# A nanobody against an ArsR-type helix-turn-helix protein

An arginine stands out among valines on a strand of the target, an HTH arsR-type domain-containing protein from Gammaproteobacteria. The binding site also takes in a leucine-bearing loop and a helix carrying tyrosine and aspartate. All structures and binding effects here are computed estimates that only experiments could confirm.

Target: MDSIESAKVLKELGHPERLRVFQELSDVGLEGITVGELRDRLKLNGSTLSNYLSNLVAVNLVVQVREGKSIRCTANYDTFDAAFDYIRRNCGKCPATY

Starting nanobody: QVQLVESGGGLVQPGGSLRLSCAASGFTIKDYLVGWYRQAPGKQRELVARFFWSSGGRYADSVKGRFTISGDNAKNTVYLQMNSLKPEDTAVYYCNAQEVITADHDGGYSYWGQGTQVTVSS

The predicted pose of the binder on its target:
């Protein structure tokens, strides 16, 4: 993961409600959760949640698969870890301008 | 002709190791979210590991630290390395590939292998 990809991941998580969406997906566990169930848990309207999920999918923090009429969402922890590992790896040796 | 084929199962003693393979033909497995499931006799099928091609694997608590999932895109194959095997790991192991929804793909394709038996006994 390069600095541009890492910055995009951090940008999307820098929004409180998108962070809450990602944290809920992370807490759900290995099997994930459907968009409908996630909406009900977070008490968000459908269009708001759809926009947040779309942003998270675009940076590979969420992976979606279709199950009949439903869409199942899973958190991609490895994208999260890769973004923060990039920053950690470069912190002790990088000037503030990098 | 689309298929997923598991291989590498067998009989092993407690503490032993096996490597399962899930080979795809007729489609490109890296476009899919791959999971390894297992089903012991009289039990429901359970997800034990999931593989993200961009970033690696995630595991059920019961296998974390002992199992490792990995992919080889050149061979169109996903592997499950199983170490420190226990009798409770005895099951038929299945791989599943689910097409990822992207800007270019609506998803919907899902494939299962036929399963491979893993037996852990002294």
């Amino acid at each position: 993961m390069d600095s541009i990809e890492s910055a995009k991941v951090l940008k999307e998580l820098g929004h409180p409600e998108r962070l809450r969406v990602f944290q809920e997906l992370s807490d759900v566990g290995l099997e994930g959760i459907t968009v409908g169930e996630l909406r009900d848990r977070l008490k968000l309207n459908g269009s708001t949640l759809s926009n947040y999920l779309s942003n998270l999918v675009a940076v590979n923090l969420v992976v979606q698969v279709r199950e009949g009429k439903s869409i199942r969402c899973t958190a991609n922890y490895d994208t999260f870890d890769a973004a923060f590992d990039y920053i950690r790896r470069n912190c002790g040796k990088c000037p503030a301008t990098y | 002709q689309v298929q997923l084929v598991e291989s590498g199962g067998g009989l092993v003693q407690p503490g032993g190791s096996l490597r399962l393979s899930c080979a795809a033909s007729g489609f490109t497995i890296k476009d899919y979210l791959v999971g390894w499931y297992r089903q012991a006799p009289g039990k429901q099928r359970e997800l034990v590991a999931r593989f993200f091609w961009s970033s690696g694997g995630r595991y059920a608590d019961s296998v974390k630290g002992r199992f490792t999932i990995s992919g080889d895109n050149a061979k169109n194959t996903v592997y499950l390395q199983m170490n420190s095997l226990k009798p409770e790991d005895t099951a038929v192991y299945y791989c599943n590939a689910q097409e990822v929804i992207t800007a270019d793909h609506d998803g919907g394709y899902s494939y299962w292998g036929q399963g491979t038996q893993v037996t852990v006994s002294s």

Numbering is sequential along each chain. Every mutation is in the nanobody, and each design is made from, and compared with, the best design so far.

## The CDR2 and CDR3 contacts

Q: What does Arg58Leu + Val100Leu + Gly107Asn do across CDR2 and CDR3?

A: The modelled interaction gets stronger, and all three mutations stay. Leu58 takes over the arginine's packing against target Leu30 and Tyr77, plausibly suiting that nonpolar patch. Leu100, like valine, touches target Val63, while Asn107 has no lasting contact. Binder Asp106 trades a backbone hydrogen bond to target Arg66 for packing and a salt bridge. No single mutation can be credited.

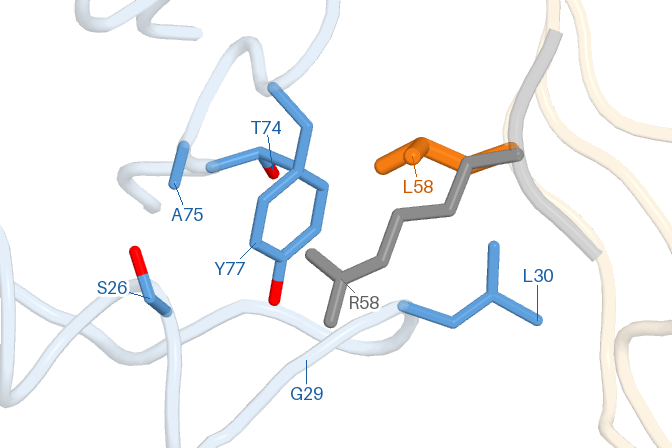
Arg58Leu near target Leu30 and Tyr77, with the old side chain gray, the new one orange and target residues blue. The close-ups each come from a single predicted structure, whose polar contacts are dashed; only those that persist from model to model count as bonds in the text.

Q: How does Asp106Ser fare in CDR3?

A: It is predicted to be very harmful. Aspartate packs and forms a salt bridge with target Arg66, which serine only grazes, probably because it is too short.

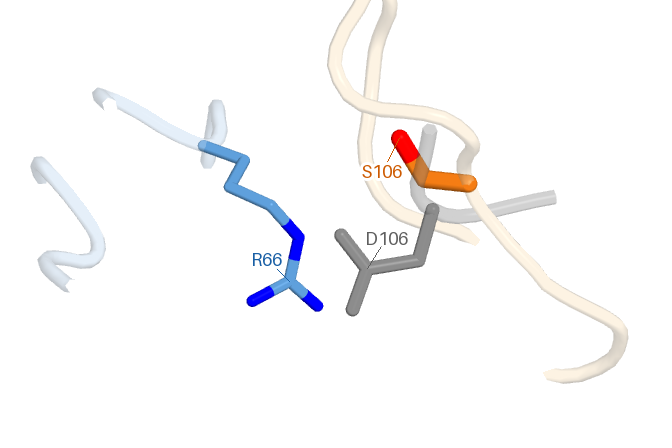
Asp106Ser beside target Arg66.

Q: What follows from Ser55Asp in CDR2?

A: The modelled interaction gets much weaker. Serine hydrogen-bonds to target Asn76 and rests against target Asp78, but the variant cannot be placed reliably. Repulsion between neighbouring aspartates is a likely cause.

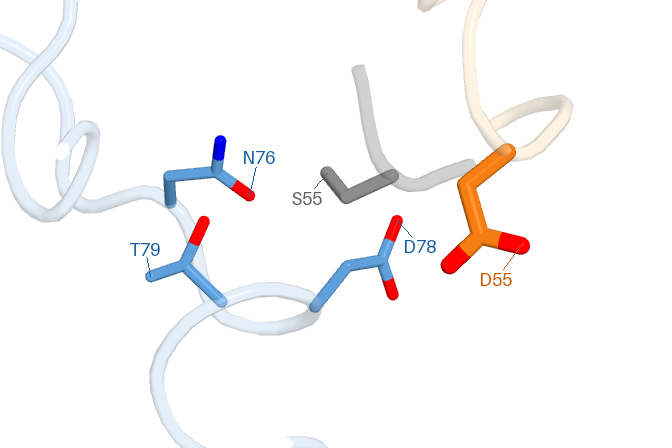
Ser55Asp near target Asn76, Asp78 and Thr79.

Q: And Ser55Asn + Tyr59Phe, both in CDR2?

A: This pair is predicted to be helpful and is kept. Asn55 still packs against target Asp78 but hydrogen-bonds to target Thr79 instead of Asn76. Position 59 only brushes target Leu30, before and after. A neutral amide plausibly suits these acidic surroundings, though neither mutation is tested alone.

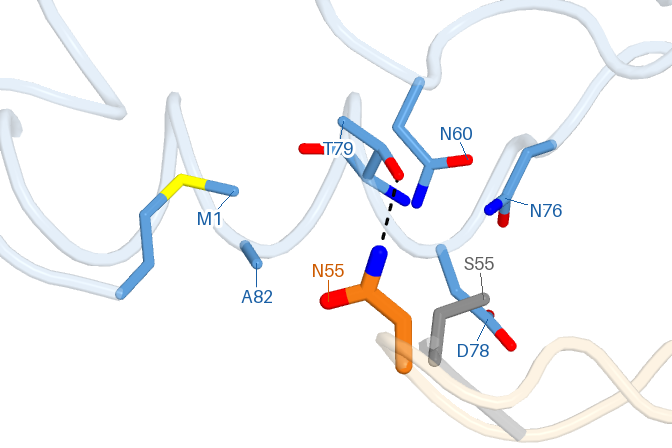
Ser55Asn near target Asn76, Asp78 and Thr79.

## Facing the target's valines

Q: What is the effect of Leu33Gly in CDR1?

A: The modelled interaction becomes far weaker. Leucine covers target Val63 and Val65, whereas glycine holds no contact and presumably leaves a gap. Binder Phe52, Leu100 and Asp106 also lose some packing, and binder Arg50 approaches the like-charged target Arg72. New contacts, including a backbone bond from binder Glu99 to target Arg66, do not compensate.

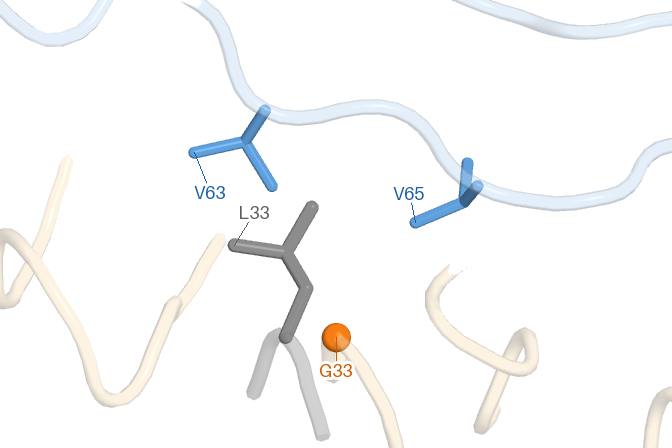
Leu33Gly opposite target Val63 and Val65.

Q: How does Leu33Tyr compare?

A: It too is predicted to be very harmful. Tyrosine keeps both valine contacts and reaches target Thr74, but binder Phe52 loses that threonine. Hydrogen bonds from binder Arg50 to the target Leu30 backbone and from binder Gln98 to target Glu67 disappear. The ring probably crowds its neighbours.

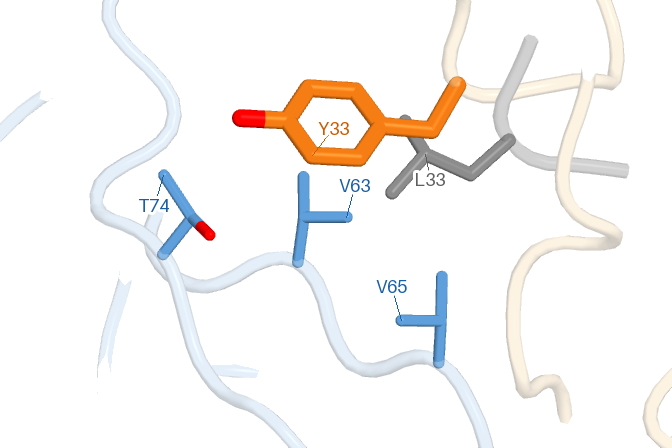
Leu33Tyr with target Val63, Val65 and Thr74.

Q: What happens with Gln98Asp in CDR3?

A: The modelled interaction weakens sharply. Glutamine lies against target Val65 and hydrogen-bonds to target Glu67, while the variant has no dependable binding mode. Aspartate is shorter, cannot donate that bond and may repel the glutamate.

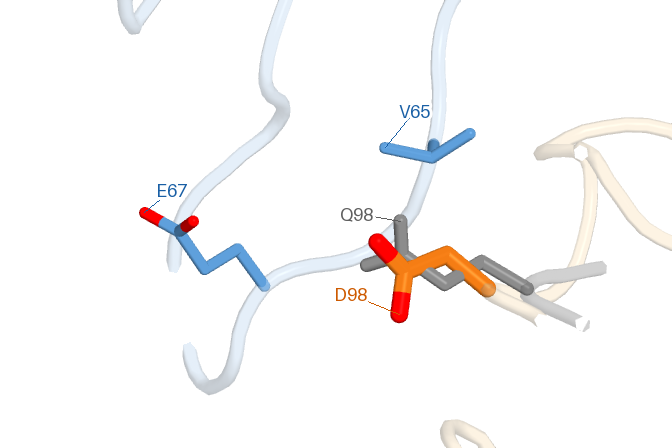
Gln98Asp near target Val65 and Glu67.

Q: What about Leu33Lys + Gly57Asp + Ile101Thr, one in each CDR?

A: The combination is predicted to be very harmful, with no trustworthy placement. Lysine puts charge where leucine meets the target valines. Aspartate replaces a glycine whose backbone bonds to acidic target Asp78. Threonine offers less nonpolar surface than Ile101, which pairs backbones with target Gln64 and packs against Gln64, Val65, Arg66 and Ile71. Any of these could be responsible.

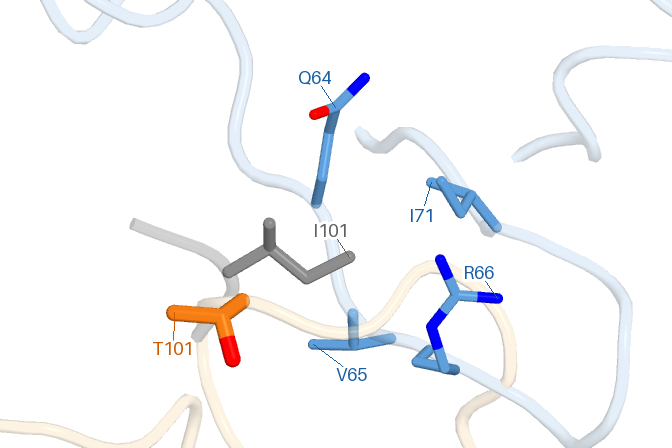
Ile101Thr, laid onto the earlier design's pose, with target Gln64, Val65, Arg66 and Ile71.

## Around the rim

Q: What does Trp53Gly do in CDR2?

A: The modelled interaction gets stronger, and Gly53 is carried forward. Neither residue touches the target consistently, so the contacts do not explain the gain. Glycine may let the loop settle differently.

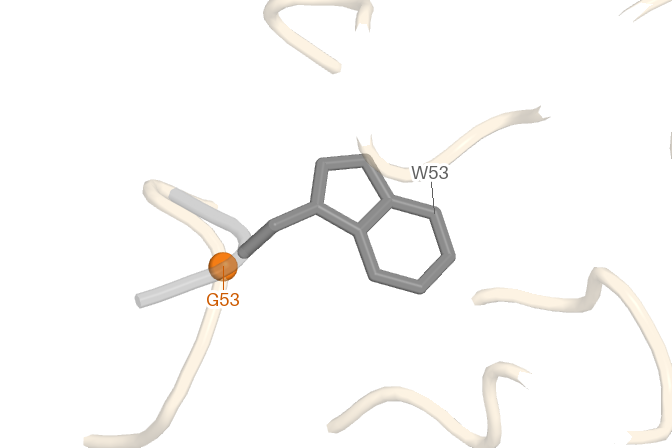
Trp53Gly, with no target residue close enough to be drawn.

Q: How does Gly108Lys fare in CDR3?

A: A much weaker interaction is predicted. Glycine hardly meets target Arg66, whereas lysine packs against it, bringing positive charges together. Binder Asp106 loses its packing there, and binder Gln98 its bond to target Glu67. Repulsion or crowding may disturb the loop.

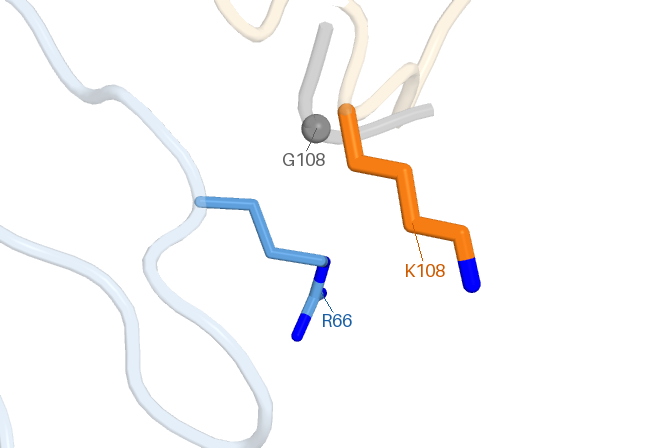
Gly108Lys beside target Arg66.

Q: What comes of Gly56Arg in CDR2?

A: It is predicted to be harmless but no help, so glycine stays. Where glycine only skims target Asp78, arginine packs against target Asp81 and forms salt bridges with Asp81 and Asp85. Binder Ser54 also gains a backbone bond to target Asp78. The cost of shedding water and fixing a flexible side chain may cancel these gains.

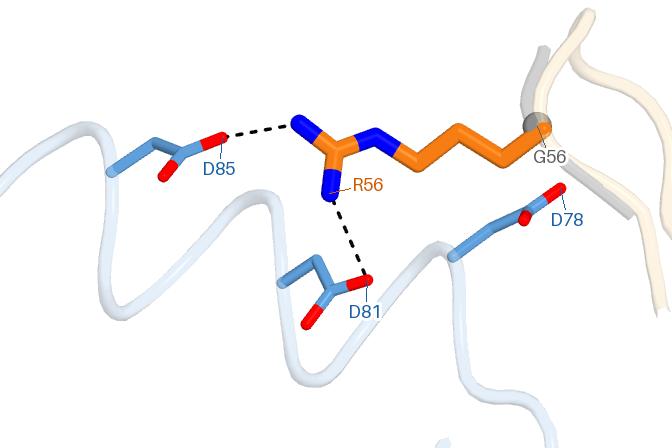
Gly56Arg near target Asp78, Asp81 and Asp85.

## The strand and helix revisited

Q: What does reversing a CDR3 charge with Asp106Lys do?

A: The modelled interaction gets far weaker. The salt bridge and packing with target Arg66 give way to a glancing contact, as like charges would suggest. Binder Gln98 also loses its bond to target Glu67.

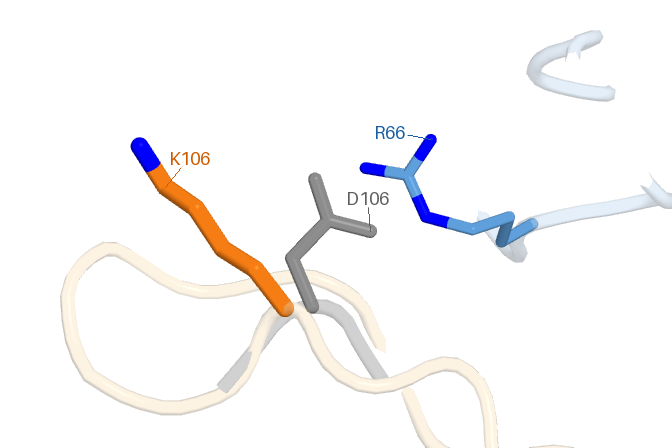
Asp106Lys beside target Arg66.

Q: How does CDR2 respond to Phe52Met + Asn55Ser + Gly56Asn?

A: The modelled interaction is about unchanged, and the set is not adopted. Met52 keeps phenylalanine's contacts with target Val63, Thr74 and Asn76, exchanging Asp78 for Ala75. Asn55 by now only grazes target Asp78, and Ser55 makes no regular contact. Asn56 packs and hydrogen-bonds with that aspartate, while binder Gly57 loses its bond to it and binder Leu33 leaves target Val63. Gains and losses seem to balance.

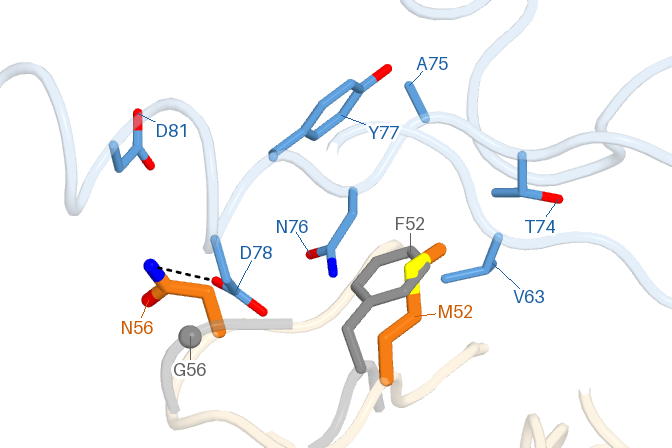
Phe52Met and Gly56Asn near target Val63, Thr74, Ala75, Asn76 and Asp78.

Q: What about Asp106Asn in CDR3?

A: It is predicted to be harmless, without a gain, so aspartate remains. Asparagine keeps the packing on target Arg66 and replaces the salt bridge with a hydrogen bond. Taken with serine and lysine, this suggests that an acceptor of the right reach matters more than negative charge.

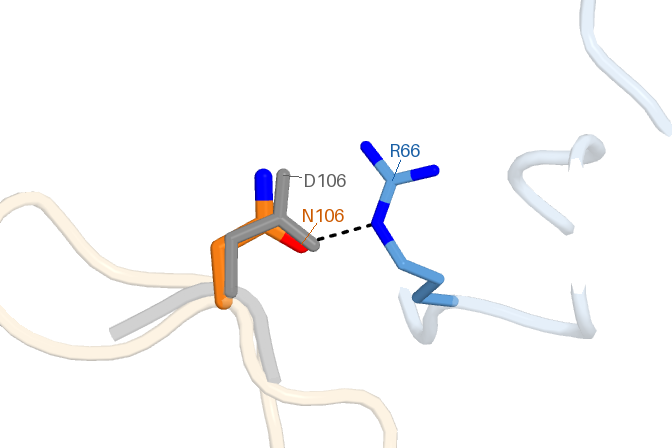
Asp106Asn beside target Arg66.

Q: What happens when Leu100Val restores the original CDR3 residue?

A: The modelled interaction holds roughly steady, and leucine stays. Both nonpolar side chains rest on target Val63. This hints that the first design's gain owes more to its other mutations, although the background has since changed.

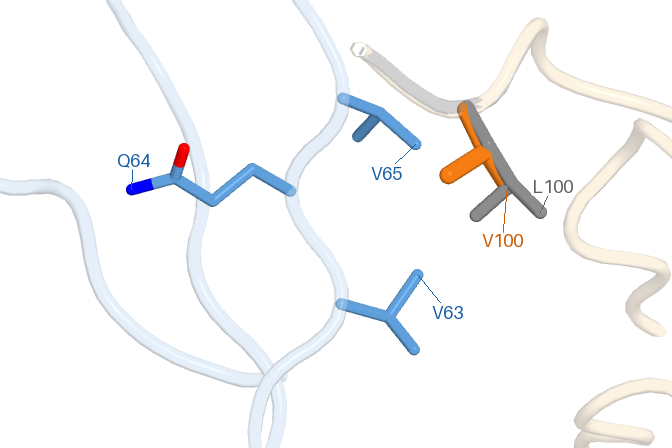
Leu100Val near target Val63, Gln64 and Val65.

Q: What is the effect of Arg50Phe + Phe52Leu in CDR2?

A: The pair is predicted to be very harmful, and the complex becomes uncertain. Arg50 packs against target Leu30 and hydrogen-bonds to its backbone, a bond phenylalanine's ring cannot make. Leucine may cover less of the target Val63, Thr74, Asn76 and Asp78 surface than Phe52 does. Their shares of the loss cannot be separated.

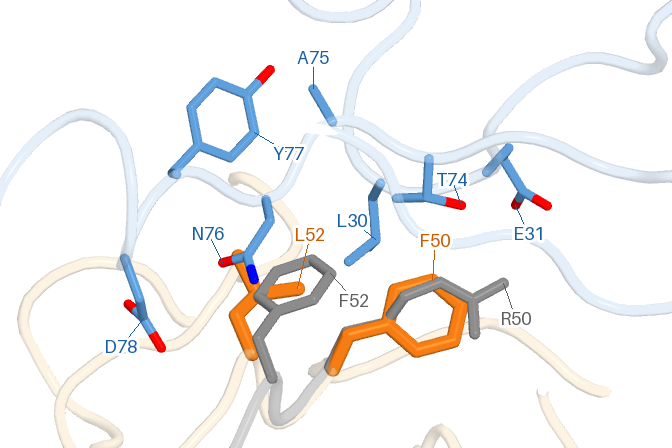
Arg50Phe and Phe52Leu, laid onto the earlier design's pose, near target Leu30, Thr74, Asn76 and Asp78.

## What this target asks of a binder

The best design overall carries Trp53Gly + Ser55Asn + Arg58Leu + Tyr59Phe + Val100Leu + Gly107Asn. Its modelled interaction is far stronger than the starting nanobody's, and its interface is predicted with confidence.

Final nanobody: QVQLVESGGGLVQPGGSLRLSCAASGFTIKDYLVGWYRQAPGKQRELVARFFGSNGGLFADSVKGRFTISGDNAKNTVYLQMNSLKPEDTAVYYCNAQELITADHDNGYSYWGQGTQVTVSS

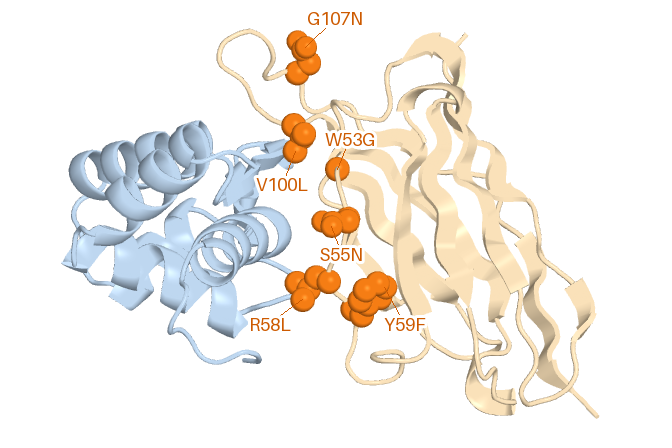
The final complex, with the target pale blue, the binder pale orange and side chains that differ from the start as orange spheres.

The predictions favor moderately sized nonpolar side chains over the target's valines: leucine at binder position 33, and leucine or valine at 100. They also favor neutral or complementary partners for the strand's charges, with Gln98 donating a hydrogen bond to target Glu67 and aspartate or asparagine at 106 meeting target Arg66.

The favored design retains binder Ile101 along the strand, Arg50, Leu58 and framework Leu47 around target Leu30, Phe52 across target Thr74 and Asn76, and the Gly57 backbone at target Asp78. None of these is tested alone. Glycine is preferred to tryptophan at 53 for unclear reasons, and extra salt bridges from 56 bring no predicted benefit.

The predictions argue against a gap or a bulky ring at binder position 33, serine at 106, aspartate at 55 or 98 beside the target's acidic residues, and lysine at 106 or 108 beside target Arg66.